Student: The target is the Pseudomonas type III secretion protein RspD: MLHLVQASPPQRDRMLTLIGSVCQPVRDHLLEEDEYLWCQRLAKALPADSRVLNTDDPLQYLRAWVEPAVWQRLRLGFANKRVVDLERYSNLPDRHGRLDTLWRAVIWRATAITNDHAWP

The starting minibinder is: SSKKAKKVIKRAEKLKKMLSSSDKAEIIFDEVERLIKEYKLSEKELKELDKYMYDQFVEEIKEINAQN

The two are predicted to dock like this:
Amino acid sequence: MLHLVQASPPQRDRMLTLIGSVCQPVRDHLLEEDEYLWCQRLAKALPADSRVLNTDDPLQYLRAWVEPAVWQRLRLGFANKRVVDLERYSNLPDRHGRLDTLWRAVIWRATAITNDHAWP
Amino acid sequence: SSKKAKKVIKRAEKLKKMLSSSDKAEIIFDEVERLIKEYKLSEKELKELDKYMYDQFVEEIKEINAQN
């Protein structure tokens, strides 16, 4: 079961901010310094061709990661205009299979430090 | 001061040896989360475990890169 299905809206937004910062580290300065540095170090492990994961809306990383049926449920938790605008673009390719690792790292960071687990 | 964190890390390393690469990441995450709840780690121990898990994610990305 995906941790994002069970996440509260604030936890979900935090995960989206983190994945966006890992994939495009110069675009988001809302993170505290230690979280930014965590994202930066992880981003440095990505190869230069990580541009295949570039997007203007980090919600595209969620759409690209989950099965279509799971996306149909998750999309209900976001503003309709945001979802409609996002769905006008083709799904992001994950040609090298890195997206799952990135999501698991982000979910780990967003949940494990608090230790008050939002997951079952 | 890191006693519980080392126990969790030892369990994770044992699972890595027992499992194929296709299975291990999800199973290891689930076991680590279970042990965090069971052992009630301190904040310092959680930071130590966070560094371990971070290094595992970086290693995993590097392995994927080497296959491509």
């Amino acid at each position: 079961m995906l941790h994002l299905v069970q996440a509260s809206p604030p936890q979900r937004d935090r995960m989206l901010t983190l994945i966006g910062s890992v994939c495009q580290p110069v675009r988001d300065h809302l993170l505290e310094e230690d979280e930014y540095l965590w994202c930066q170090r992880l981003a440095k492990a990505l190869p230069a061709d990580s541009r295949v994961l570039n997007t203007d809306d980090p919600l595209q990383y969620l759409r690209a990661w989950v099965e279509p049926a799971v996306w149909q449920r998750l999309r209900l938790g976001f503003a309709n205009k945001r979802v409609v605008d996002l769905e006008r673009y083709s799904n992001l390719p994950d040609r090298h299979g890195r997206l799952d690792t990135l999501w698991r790292a982000v979910i780990w960071r967003a949940t494990a430090i608090t230790n008050d687990h939002a997951w079952p | 001061s890191s006693k519980k964190a080392k126990k969790v890390i030892k369990r994770a390393e044992k699972l890595k040896k027992m499992l194929s690469s296709s299975d291990k990441a999800e199973i290891i995450f689930d076991e680590v989360e279970r042990l965090i709840k069971e052992y009630k780690l301190s904040e310092k121990e959680l930071k130590e475990l966070d560094k371990y898990m971070y290094d595992q994610f970086v290693e995993e990305i590097k392995e994927i890169n080497a296959q491509n």

Tutor: Every structure and outcome here comes from computation, not from experiment.

Student: What do the binder mutations M53Q/E60Y do?

Tutor: The design ranks far worse. In the parent sequence, M53 rests on target W108, while E60 hydrogen-bonds to target T101 and forms a salt bridge with R104. The variant has no reliable pose, so its contacts are unknown, and neither mutation can be singled out.

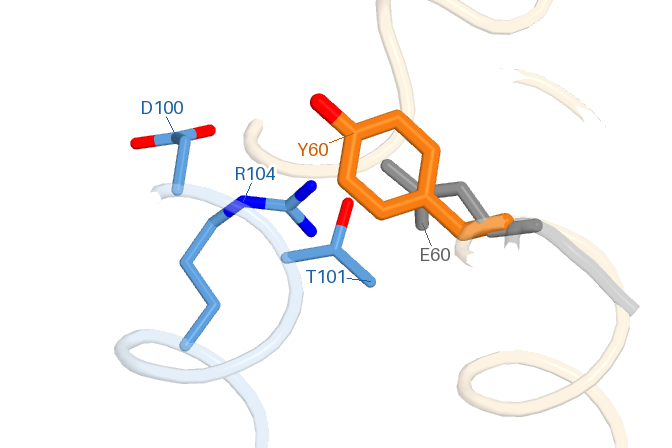
E60Y overlaid on the parent's pose near target D100, T101 and R104, with the old side chain gray, the new orange and the target blue. Only one of the repeated predictions is pictured each time, with dashes for its possible hydrogen bonds; a bond that most other predictions lack is treated as absent in the text.

Student: And L41Q/V58T?

Tutor: It comes out far behind in the prediction. Binder L41, in a loop, has no steady target contact, and V58 lies against target A45. Both replacements are more polar and might disturb folding or packing, but the pose is too uncertain to tell.

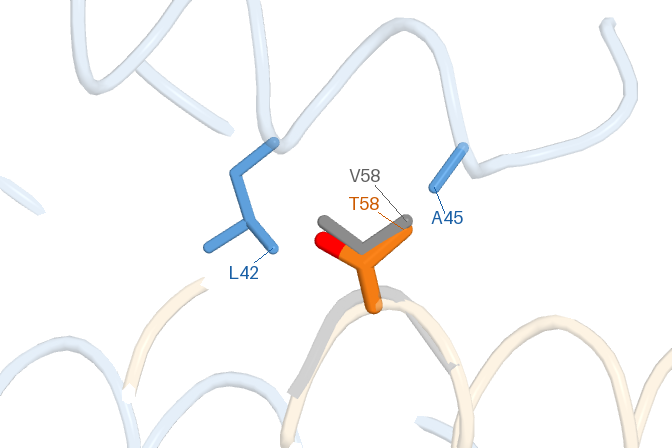
V58T beside target L42 and A45.

Student: How about Y54V/F57Q?

Tutor: That ranks worse. On binder helix 3, F57 spans target T101, R104, A105 and W108, whereas glutamine reaches only A105. Valine touches target W38 and R41 but loses tyrosine's hydrogen bond to the R41 backbone. Removing two rings probably leaves too much surface uncovered.

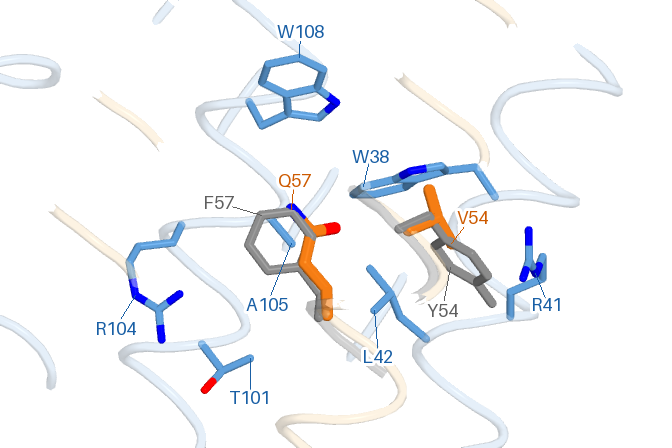
Y54V/F57Q with target W38, R41, R104, A105 and W108.

Student: What does I61L do?

Tutor: It ranks better and becomes the parent sequence. Leucine keeps isoleucine's contacts with target L42, A45, L46 and T101 and adds R98 and L102. Branching farther from the backbone seems to suit this largely nonpolar pocket.

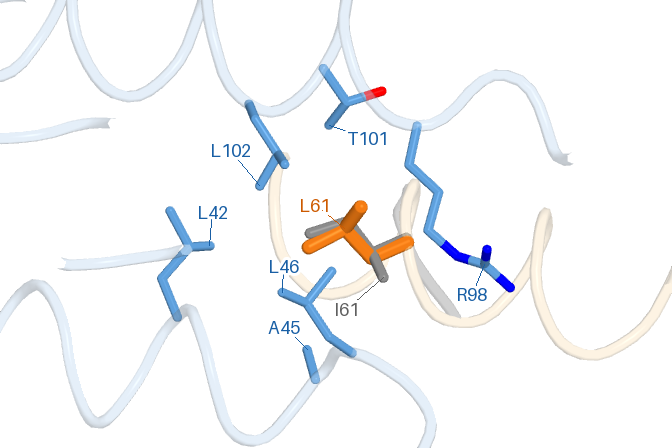
I61L among target L42, A45, L46, R98, T101 and L102.

Student: And E43K/N68L?

Tutor: This design comes out ahead, and both mutations carry forward. Binder K43 grazes target N115, where glutamate had no steady contact. At the binder's tip, L68 still leans on target H96 but gives up asparagine's hydrogen bond. These small changes don't clearly explain the gain.

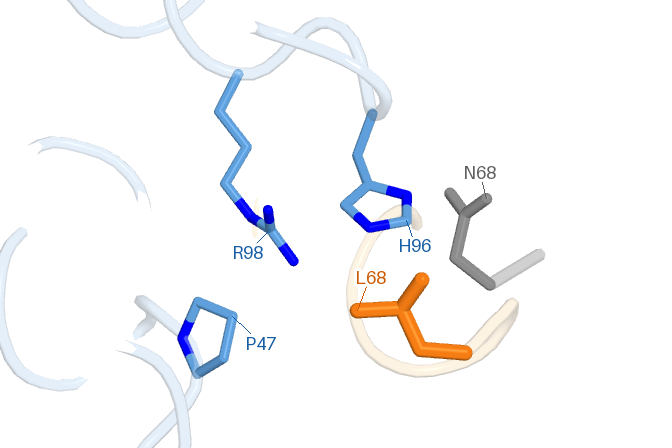
N68L near target P47, H96 and R98.

Student: What happens with F57M/L68R?

Tutor: It ranks far worse. Methionine retains phenylalanine's contacts except target W108. Arginine stays on target H96 but brings positive charge close to R98. Lost packing, repulsion or both could be responsible.

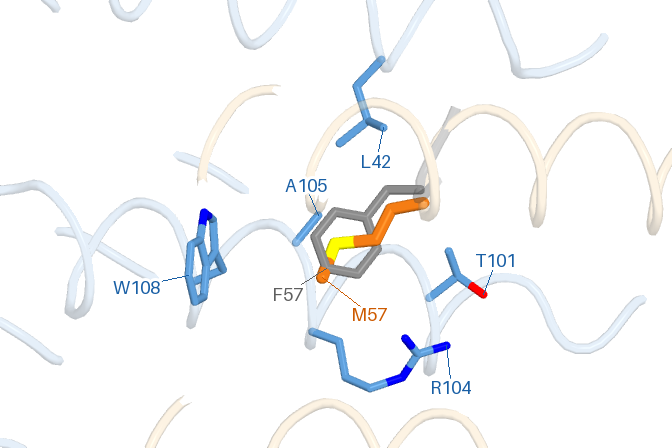
F57M facing target T101, R104, A105 and W108.

Student: And F57Y/L68S?

Tutor: The prediction puts it far behind. Tyrosine keeps phenylalanine's partners and hydrogen-bonds to the target's R104 backbone, while serine still touches target H96. Elsewhere, binder F29 leaves target R104, and binder D55 loses its salt bridge to target R41. Accommodating the ring's hydroxyl may unsettle the interface, though serine could contribute.

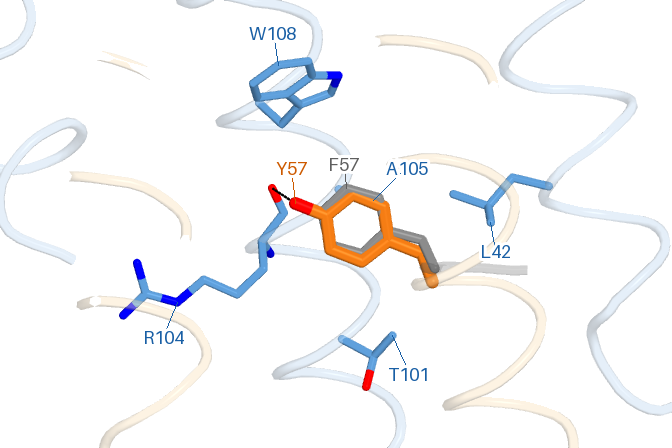
F57Y beside target T101, R104, A105 and W108.

Student: How does E33V/V58F fare?

Tutor: It ranks far worse. On binder helix 2, valine trades glutamate's hydrogen bond with target H3 for contact with W119. Binder position 58 moves from target R41 to A45, and the whole pose shifts, perhaps from the added bulk or the lost bond.

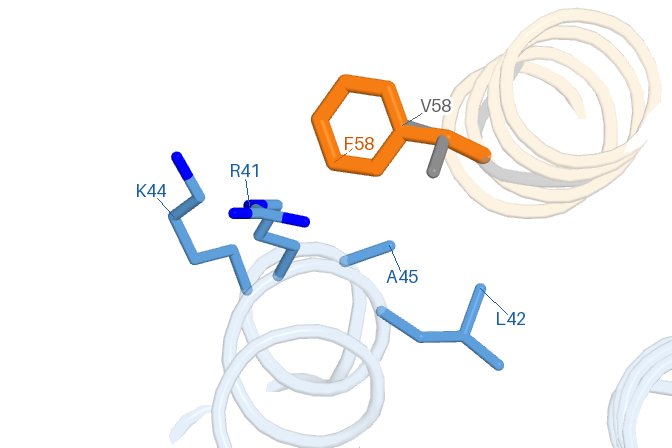
V58F near target R41, L42, K44 and A45.

Student: What about D50A?

Tutor: That comes out far behind. Alanine still touches target I113 but cannot accept aspartate's hydrogen bond from W108, and binder L49 also loses that tryptophan. This suggests that its ring NH needs a polar partner.

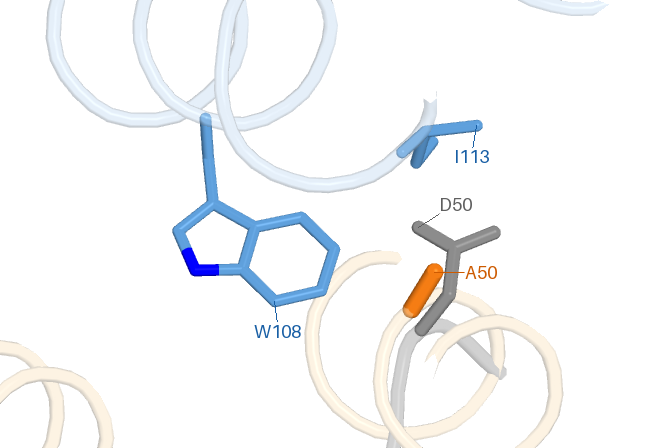
D50A with target W108 and I113.

Student: And E33V alone?

Tutor: It ranks far worse, so this mutation is damaging even without V58F. No dependable pose emerges, but valine's side chain cannot reproduce the hydrogen bond to target H3, which may help position binder helix 2.

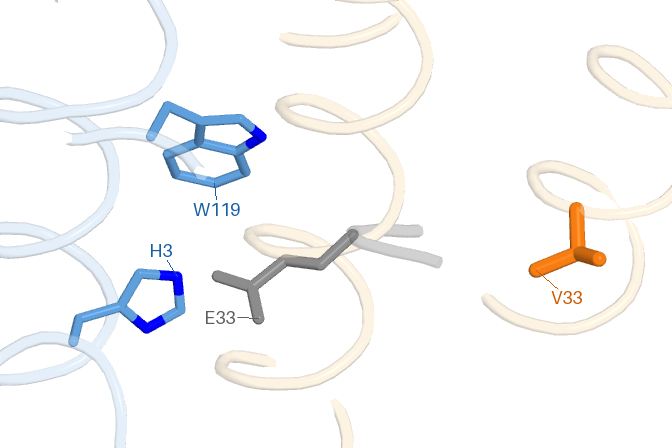
E33V overlaid on the parent's pose near target H3 and W119.

Student: What does F57Y/L61I give?

Tutor: A design that ranks far worse. Tyrosine loses target T101, isoleucine loses target L46, and binder F29 again leaves target R104. Undoing I61L probably costs something. Both designs containing tyrosine here fall far behind, although neither isolates it.

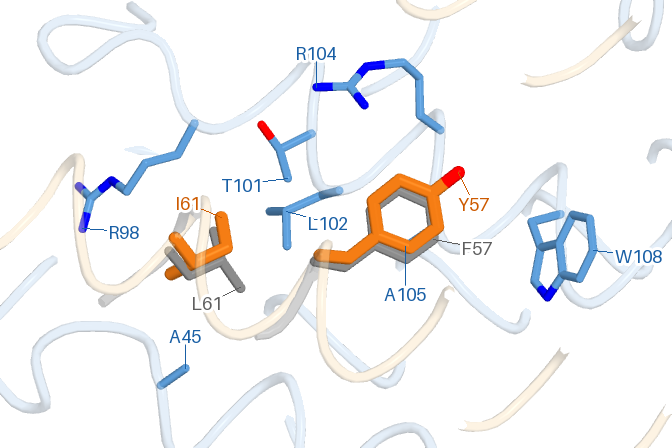
F57Y/L61I among target A45, R98, T101, L102, R104 and W108.

Student: And F29E/D55N?

Tutor: It comes out behind. Glutamate forms a salt bridge with target R104 but lacks phenylalanine's contact with W108, and asparagine drops the salt bridge to target R41. The new charge pair apparently doesn't cover those losses.

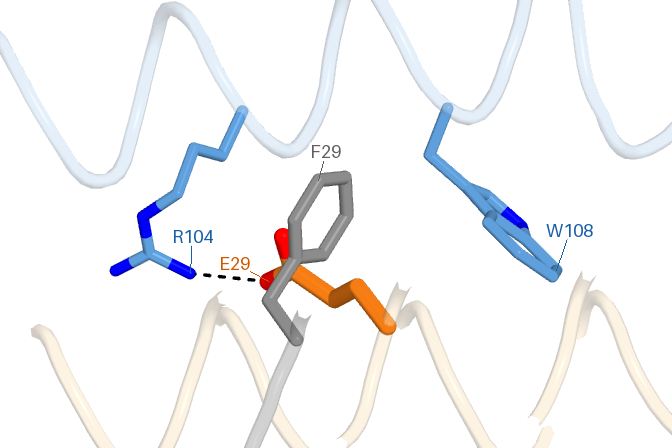
F29E beside target R104 and W108.

Student: How about Y54E?

Tutor: This one ranks far worse. Tyrosine lies against target W38, R41 and L42 and hydrogen-bonds to the W38 backbone. Glutamate reaches only R41, forming a salt bridge as binder D55 loses its own. It seems to sacrifice broad packing merely to exchange one charge pair for another.

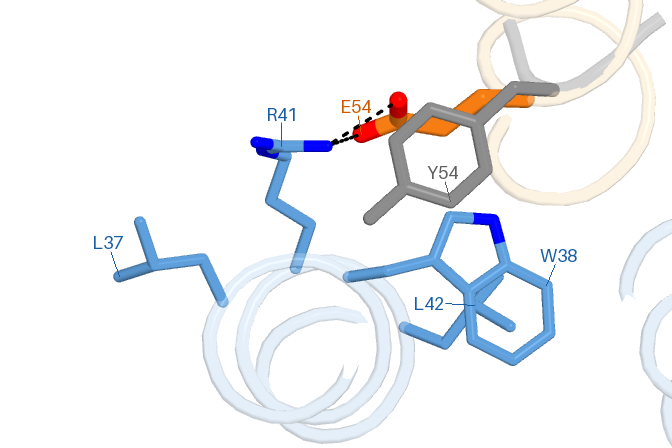
Y54E near target L37, W38, R41 and L42.

Student: And M53L?

Tutor: It falls far behind in the prediction. Flexible methionine may fit against target W108 in a way that branched leucine cannot, but there is no trustworthy pose to confirm that. Being hydrophobic is evidently not enough here.

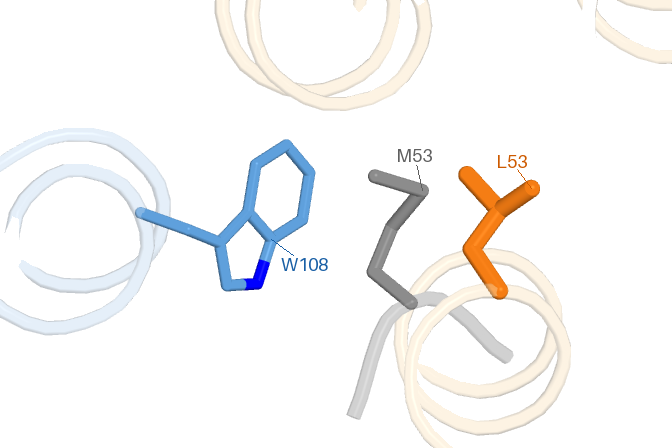
M53L overlaid on the parent's pose beside target W108.

Student: What does D55W do?

Tutor: It ranks about the same, and the parent sequence stays. The salt bridge to target R41 disappears and tryptophan finds no steady partner, so that bridge looks dispensable.

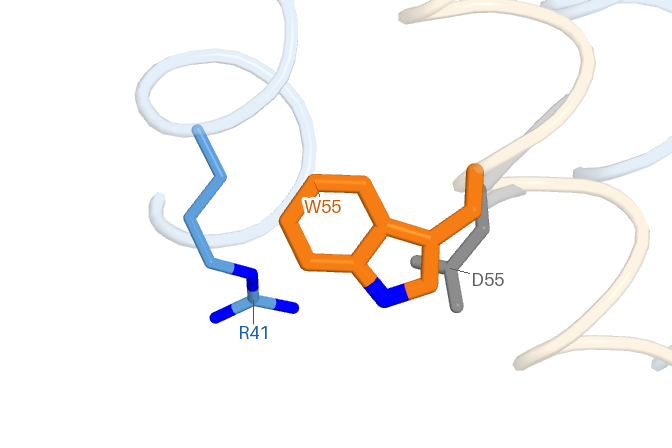
D55W near target R41.

Student: And L49V/D50N?

Tutor: It comes out ahead and becomes the parent sequence. Valine loses leucine's contact with target W108. Asparagine preserves the hydrogen bond to W108, exchanges target I113 for T114 and W119, and bonds to the target's A118 backbone. Unlike aspartate, its amide can both accept and donate hydrogen bonds. That could explain the gain, though the two mutations aren't separated.

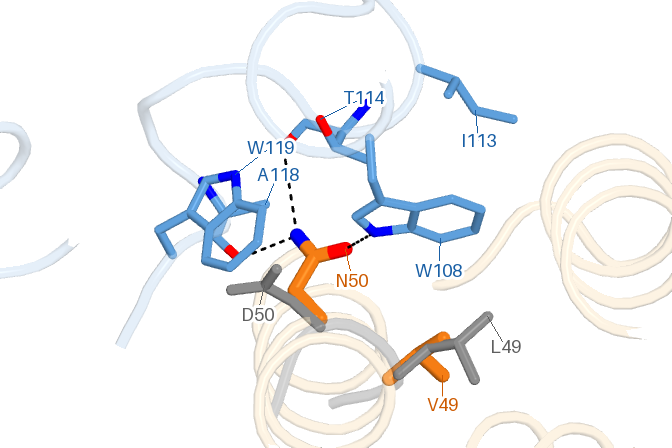
L49V/D50N with target W108, I113, T114, A118 and W119.

Student: What about L46F in the binder?

Tutor: That ranks worse. Leucine touches target A118, whereas phenylalanine sits on A112 and I113. Binder K37 loses target I113, and binder K47 loses target A118 and W119. The larger ring may interfere with how this target loop settles against the binder.

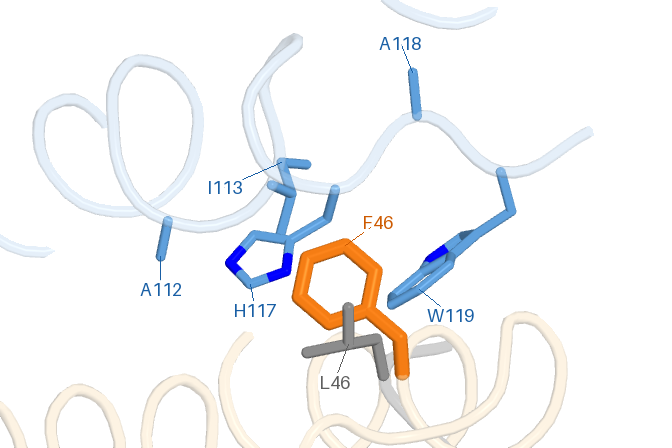
Binder L46F near target A112, I113, H117, A118 and W119.

Student: Which design is best overall?

Tutor: The one carrying E43K/L49V/D50N/I61L/N68L, which ranks far better than the start and has a confidently predicted interface: SSKKAKKVIKRAEKLKKMLSSSDKAEIIFDEVERLIKEYKLSKKELKEVNKYMYDQFVEELKEINAQL

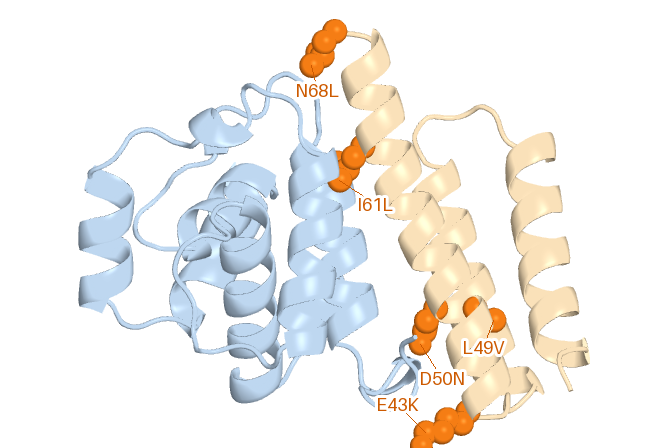
The final complex, with the target pale blue, the binder pale orange and side chains that differ from the start as orange spheres.

Student: So what does this target want from a binder?

Tutor: The predictions favor a closely fitted, mostly nonpolar face on binder helix 3. Leucine at 61 fills the pocket around target L42, L46 and L102. Phenylalanine at 57 reaches from target T101 to W108, methionine at 53 rests on that same tryptophan, and tyrosine at 54 covers target W38, R41 and L42. From helix 2, binder F29 adds another ring against target R104 and W108.

They also favor well-placed hydrogen bonds: glutamate at 33 for target H3, and asparagine at 50, introduced alongside valine at 49, linking target W108 and A118. Binder E60 pairs with target T101 and R104, though its contribution is never isolated. Binder position 55 appears tolerant.

The predictions argue against trading aromatic packing for salt bridges, removing the polar side chains at binder positions 33 and 50, or putting phenylalanine at 46. Even conservative swaps deserve care, since leucine comes out ahead at 61 and far behind at 53.